# Substitutions in a minibinder against a predicted Streptomyces transport protein

The surface covered by this binder combined a partly hydrophobic patch where a helix met a sheet, several exposed arginines, and a glycine-rich loop with backbone groups available for hydrogen bonding. It belonged to a predicted transport protein from Streptomyces, possibly a single domain of it. Every structure and effect described here was computed, and none was measured.

Target sequence: MRLRHRSRSSESAEHLKELYADLDELLLSHRDVLKEPQLHYVAYRRIMNVATVRVQPRNRLLVVNLRLDPETVELREGFSRDMRGLGALGIRHGVEVRIGSREDLEQAADLIQRSVEAA

Starting binder sequence: MVDIEDLFDDDKLKDYVVLRIIKFKDGGFDLMYFSNFPIKYDDLAVEKLKEERSKLPKNASDEELLEMGKKIKSFLKKILKEIEKEEKQ

Predicted structure:
Amino acid sequence: MRLRHRSRSSESAEHLKELYADLDELLLSHRDVLKEPQLHYVAYRRIMNVATVRVQPRNRLLVVNLRLDPETVELREGFSRDMRGLGALGIRHGVEVRIGSREDLEQAADLIQRSVEAA
Amino acid sequence: MVDIEDLFDDDKLKDYVVLRIIKFKDGGFDLMYFSNFPIKYDDLAVEKLKEERSKLPKNASDEELLEMGKKIKSFLKKILKEIEKEEKQ
């Protein structure tokens, strides 16, 4: 055991909780966004879902599906991918974003804003 | 309902995968996939889903959708077995 370290699982969980709190605050900062916890994810919606958030402690990620057209997004391997027709956001929308760091959240912020504002 | 704090506890989560096939009244269909798979297996699952989805037309019949679902389910079961195998080592 390393005397100067918290357990890896405990540090990872706290890191993800901090990221989630910031992501949640960002989503709810937009007008008329409602939070609807589900069995395995949290949905954020206006008239329709604008984001779904899943926590993956094993992968040390928050995984967000956004109601965006992937053809309007510069997709980046390891960070974002096309999920049209796979995420229940319809066949024309779906961008999945992986958030494992503060930097990832900052890079996702514009995409999140676009999804919420388009709803 | 899920307590959000439980979502952060990897020791309490089992391996899971959700697949739904959603058929619309005006034609067409959508898939809903999510899991807690390790990244490499999640990548494989999404690749398989895209492959199988691309084989079907927008107006695929119920029988074609069910057959697609069976193929995807079989593949996901193989992934679950591989994850279990790695966890035992």

The 89-residue binder laid its first helix against target Leu16, Lys17, Tyr20 and Val55. Its second strand ran along the target loop around Gly85, and its second helix faced target Arg81, Met83 and Arg98. Each round made one substitution in the template, meaning the best design up to that point.

## Round 1: Ile39Glu

Ile39Glu, in the binder's second helix, weakened predicted binding. Isoleucine had rested against target Asn59 and Leu61. Glutamate kept the backbone hydrogen bond to Asn59 but traded that packing for a salt bridge with target Arg98. The new charge pair apparently did not repay the lost packing.

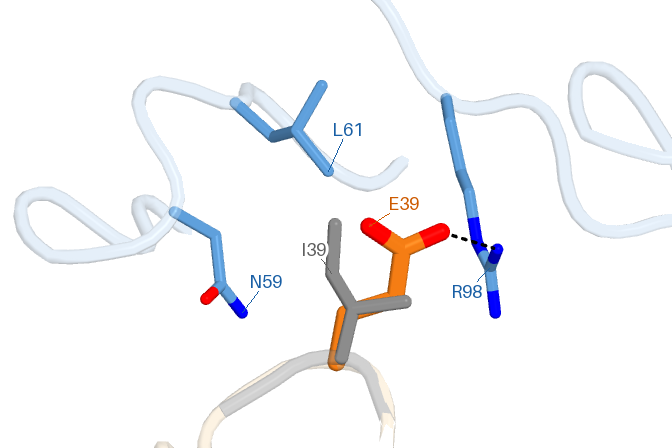
Ile39Glu is shown with the old side chain in gray, the new one in orange, and target Asn59, Leu61 and Arg98 in blue. Here and below, any dashes link polar atoms that lie close in one sampled model; only those that persist from model to model count as bonds in the text.

## Round 2: Ile39Val

Ile39Val left predicted binding about the same and was not kept. The shorter valine no longer reached target Leu61, but preserved both the packing and the backbone hydrogen bond with target Asn59. Since glutamate had also lost Leu61, nonpolar contact with Asn59 seemed the more important feature.

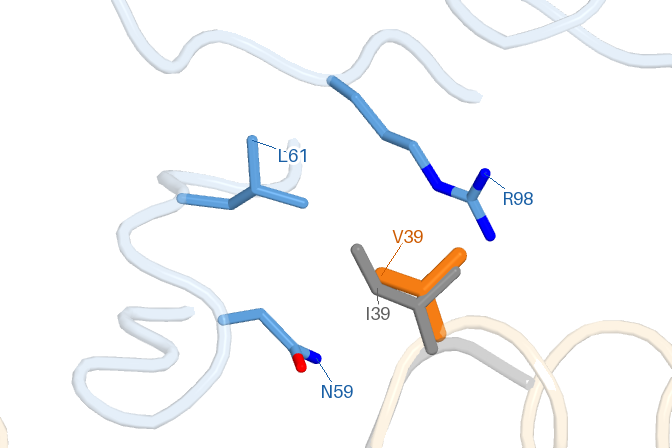
Ile39Val is shown with target Asn59, Leu61 and Arg98.

## Round 3: Glu5Lys

With Glu5Lys, in the first helix, computed binding held level, so the template stayed. Glutamate had formed a salt bridge with target Lys17, whereas lysine found no lasting partner. Exposed salt bridges often contribute little because water competes for both charges, which may have applied here.

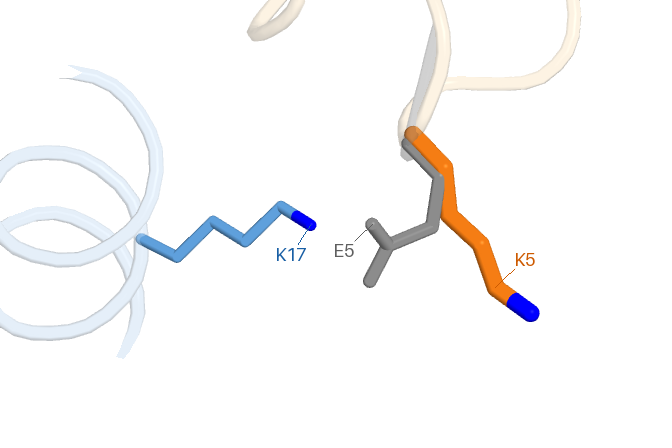
Glu5Lys appears beside target Lys17.

## Round 4: Asp43Phe

Computed binding went down with Asp43Phe, in the second helix. Aspartate had paired with target Arg81 and Arg98, while phenylalanine only grazed Arg81. This basic patch probably needed a complementary charge more than added hydrophobic bulk.

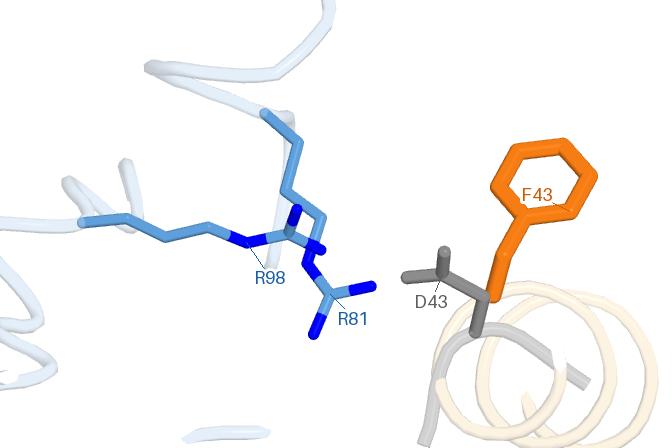
Asp43Phe is drawn with target Arg81 and Arg98.

## Round 5: Leu31Glu

Leu31Glu, in the second strand, had a neutral predicted effect and was set aside. Leucine had leaned on target Leu86 while its backbone hydrogen-bonded to target Gly85, Gly87 and Ala88. Glutamate retained all but the Gly87 bond, its methylene groups perhaps standing in for leucine.

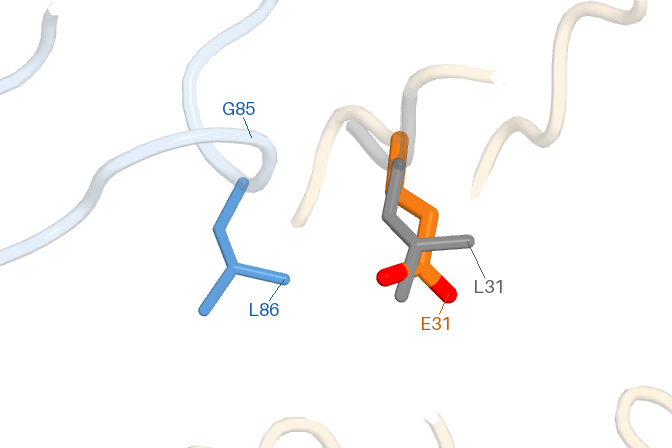
Leu31Glu is shown next to target Gly85 and Leu86.

## Round 6: Val18Tyr

Predicted binding was essentially unchanged by Val18Tyr, in the first strand, and valine remained. It had only brushed target His40, and tyrosine made no persistent contact, so the larger ring seemed to neither add nor remove much.

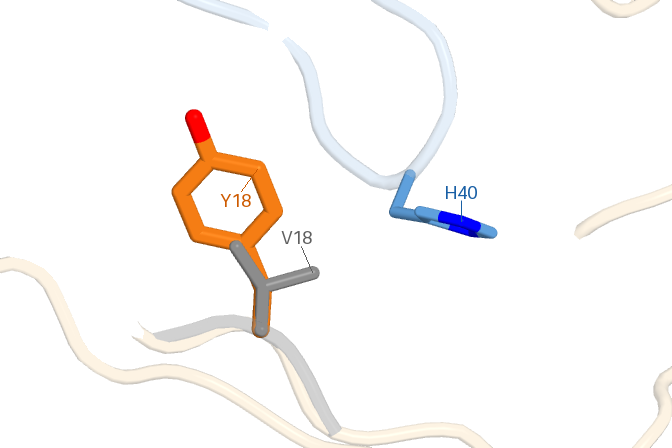
Val18Tyr appears with target His40.

## Round 7: Leu31Thr

Leu31Thr left computed binding roughly where it was and did not enter the template. Threonine gave up the packing on target Leu86 and the bond to Gly87, but kept backbone pairing with Gly85 and Ala88. Its hydroxyl also bonded to the Gly85 backbone, as did binder Arg53, possibly offsetting the losses.

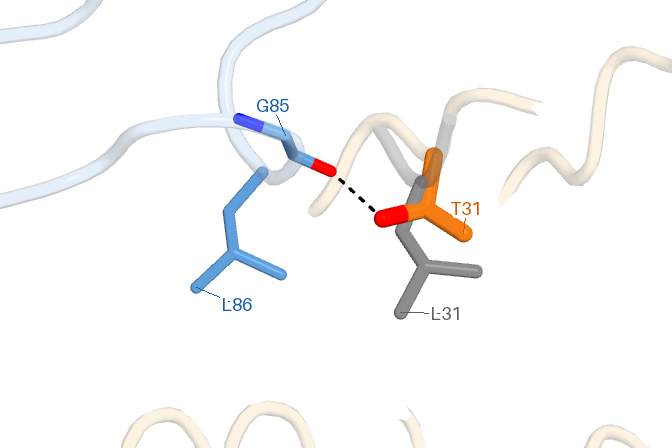
Leu31Thr is drawn beside target Gly85 and Leu86.

## Round 8: Asp30Ser

Asp30Ser, in the second strand, made predicted binding stronger and was carried forward. Aspartate had lain against target Gly85 and Gly90, hydrogen-bonding to the Gly90 backbone. Serine bonded instead to the backbone of target Gly85 and Ile91.

Nearby, binder Ile22 gained contact with target Gly90, and binder Phe24 with target Ile91 and Arg92, although binder Met32 left target Tyr41. A small, uncharged hydroxyl plausibly let the loop settle closer to the binder.

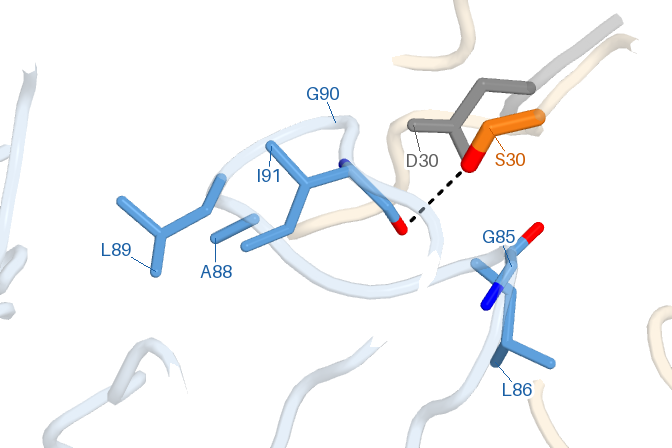
Asp30Ser is shown with target Gly85, Leu86, Ala88, Leu89, Gly90 and Ile91.

## Round 9: Met32Val

Against the new template, Met32Val made no appreciable difference to predicted binding and was dropped. Methionine had reached from the second strand to target Ala88 and Gly90, whereas valine touched Gly87. Binder Ile22 lost target Gly90 and binder Ser30 lost its bond to target Ile91, suggesting that neither recently gained contact was essential.

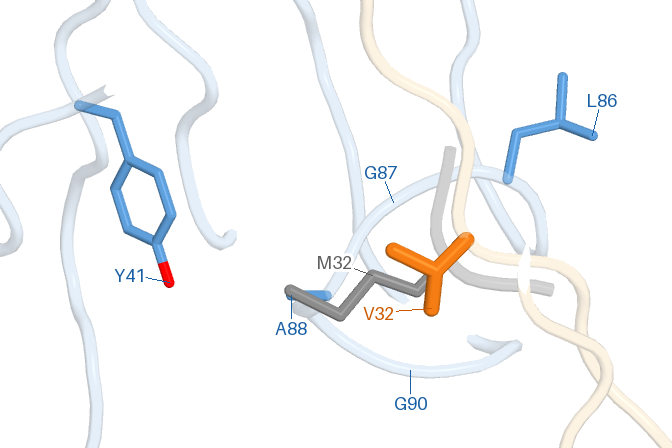
Met32Val appears with target Tyr41, Leu86, Gly87, Ala88 and Gly90.

## Round 10: Asp26Glu

The predicted effect of Asp26Glu, in a binder loop, was negligible, and the template kept aspartate. Despite carrying the same charge, glutamate did not maintain the salt bridge with target Arg92. Like the pair at binder position 5, this one appeared dispensable.

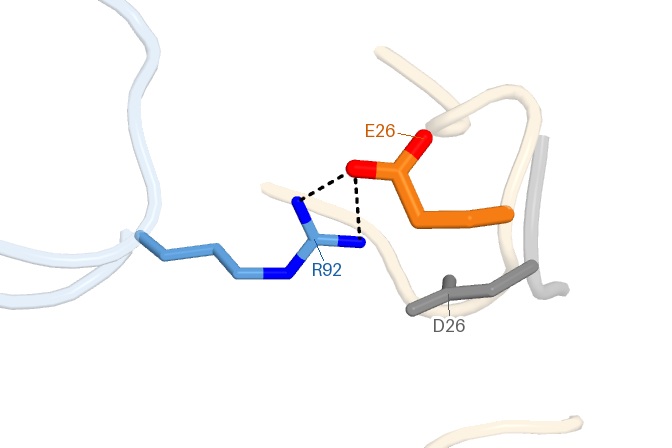
Asp26Glu is drawn with target Arg92.

## Round 11: Tyr33Leu

Computed binding went up with Tyr33Leu, in the second strand, and it joined Asp30Ser in the template. Tyrosine had made a main-chain hydrogen bond with target Leu86, while leucine merely skimmed target Arg54, so the local contacts did not explain the gain.

Elsewhere, binder Tyr16 gained a hydrogen bond to target His40, binder Val18 packed against the same histidine, and the backbone of binder Lys14 bonded to target Arg58. Other contacts disappeared, including the salt bridge from binder Asp15 to Arg58. The benefit may have come from a shift in how the whole binder sat.

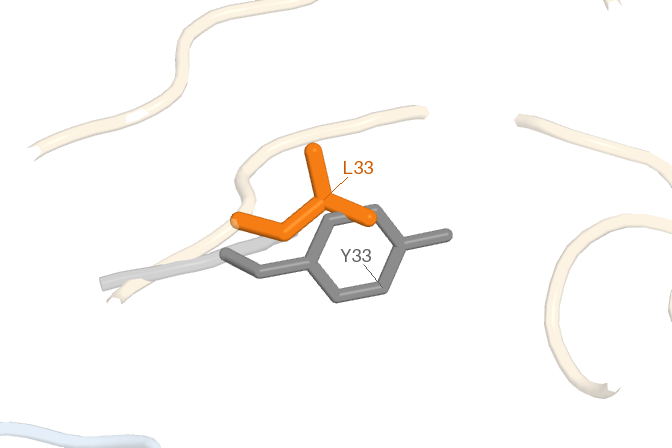
Tyr33Leu is shown with the old binder laid onto the new pose and no target residue near enough to draw.

## Round 12: Ser35Gln

Ser35Gln, at the end of the second strand, left predicted binding about unchanged and was not adopted. In this template serine had only glancing contact with target Arg54 and Gln56. Glutamine likewise just brushed Gln56, making little use of its extra reach.

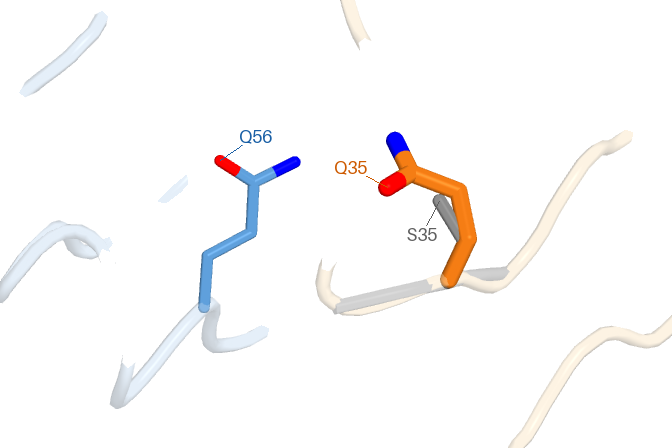
Ser35Gln appears next to target Gln56.

## Round 13: Leu31Trp

Predicted binding was far weaker with Leu31Trp. Leucine had packed against target Leu86 and paired its backbone with target Gly85 and Gly87. Tryptophan lost those bonds and hardly met the loop, and neighboring binder Ser30 lost its bond to Gly85. The bulky indole probably could not fit while strand and loop stayed paired.

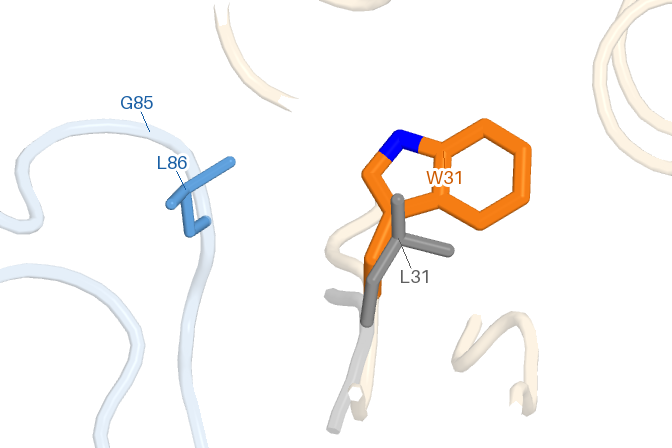
Leu31Trp is shown with target Gly85 and Leu86.

## Round 14: Val46Leu

Val46Leu, in the second helix, had a negative predicted effect. Both side chains sat against target Arg81 and Met83, so the immediate partners offered no explanation. However, binder Ile39 lost contact with target Arg98, and binder Lys58 came near the similarly charged target Arg92. The longer side chain may have nudged the helix out of its preferred position.

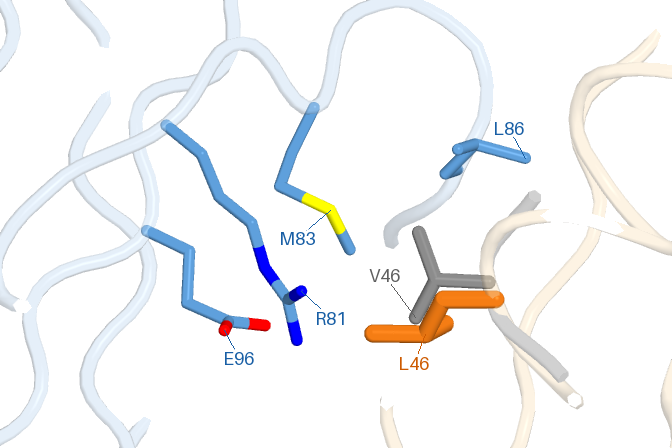
Val46Leu is drawn with target Arg81, Met83, Leu86 and Glu96.

## Round 15: Leu31Gly

With Leu31Gly, computed binding went down sharply. Glycine kept the backbone bond to target Gly85 but lost the one to Gly87, along with the packing on Leu86. Threonine had tolerated similar losses, though on an earlier template and with an added hydrogen bond. Threonine also favors strands, so glycine's flexibility and lack of any compensating side chain were likely causes.

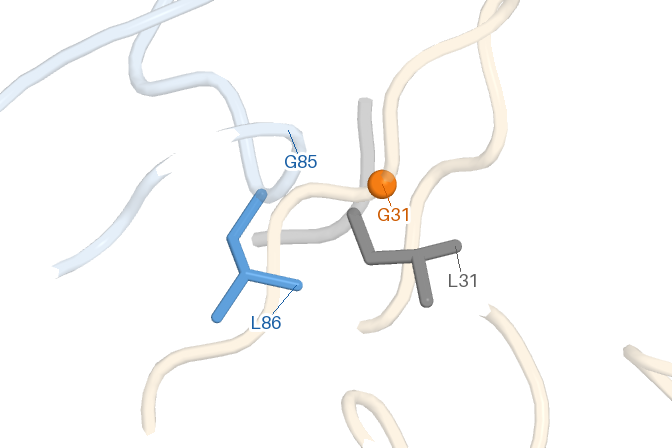
Leu31Gly appears beside target Gly85 and Leu86.

## Round 16: Ser30Leu

Ser30Leu greatly reduced predicted binding. In this template the serine hydroxyl bonded to the backbone of target Gly85, Leu86 and Gly87. Leucine touched target Gly85, Leu86 and Arg92, but its side chain could form no hydrogen bonds. Together with serine's advantage over aspartate, this suggested a site suited to a small, neutral, polar residue.

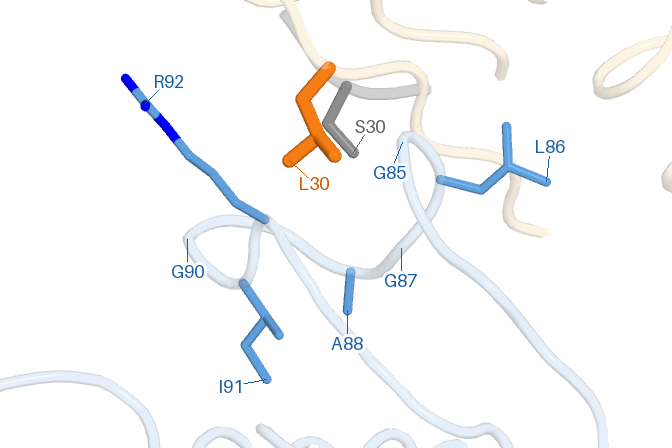
Ser30Leu is shown with target Gly85, Leu86, Gly87, Ala88, Gly90, Ile91 and Arg92.

## Round 17: Leu7Trp

Leu7Trp, in the first helix, improved predicted binding and was kept. Leucine had contacted target His40 and Val55, and tryptophan held both while extending to target Tyr41 and Val42. Binder Ile4 also gained packing on target Tyr20, and binder Asp10 a salt bridge with target Arg58. The broad indole seemed to fill space that leucine had left open.

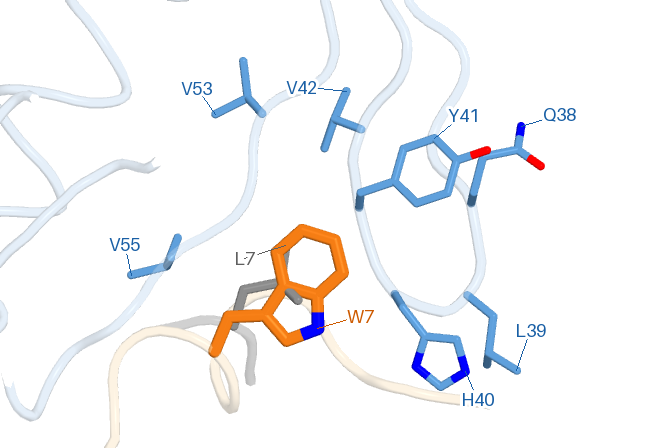
Leu7Trp is drawn with target Gln38, Leu39, His40, Tyr41, Val42, Val53 and Val55.

## The final design: Leu7Trp/Asp30Ser/Tyr33Leu

The best design carried Leu7Trp/Asp30Ser/Tyr33Leu. Its predicted binding was far stronger than that of the starting binder, and its interface was modelled with confidence.

Final binder sequence: MVDIEDWFDDDKLKDYVVLRIIKFKDGGFSLMLFSNFPIKYDDLAVEKLKEERSKLPKNASDEELLEMGKKIKSFLKKILKEIEKEEKQ

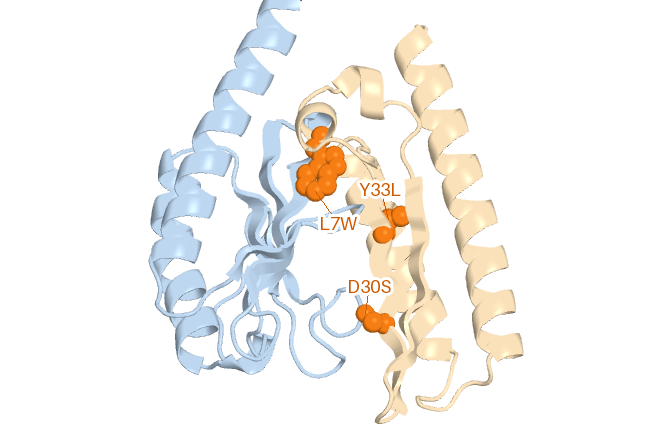
The final complex is shown with the target in pale blue, the binder in pale orange, and the Leu7Trp/Asp30Ser/Tyr33Leu side chains as orange spheres.

## What this target wants from a binder

At the target's glycine-rich loop, the predictions favored a closely paired strand with a small hydroxyl side chain at binder position 30. Binder position 31 suited a medium-sized residue: leucine was retained, and glutamate and threonine were tolerated in the starting design. Leucine was preferred to tyrosine at binder position 33, for reasons that remained uncertain.

On the patch around target His40 and Val55, the predictions favored a large aromatic residue at binder position 7. Binder Phe8 and Phe34 also packed in this region, although neither was varied. Along the binder's second helix, the preferred residues were isoleucine or valine at 39, aspartate at 43 facing target Arg81 and Arg98, and a compact valine at 46.

The binder changes to avoid, according to the predictions, were hydrophobic bulk at 30, tryptophan or glycine at 31, glutamate at 39, an aromatic ring in place of the acid at 43, and a longer side chain at 46. The largest predicted losses came at positions 30 and 31, making the fit against the target loop the feature most worth preserving.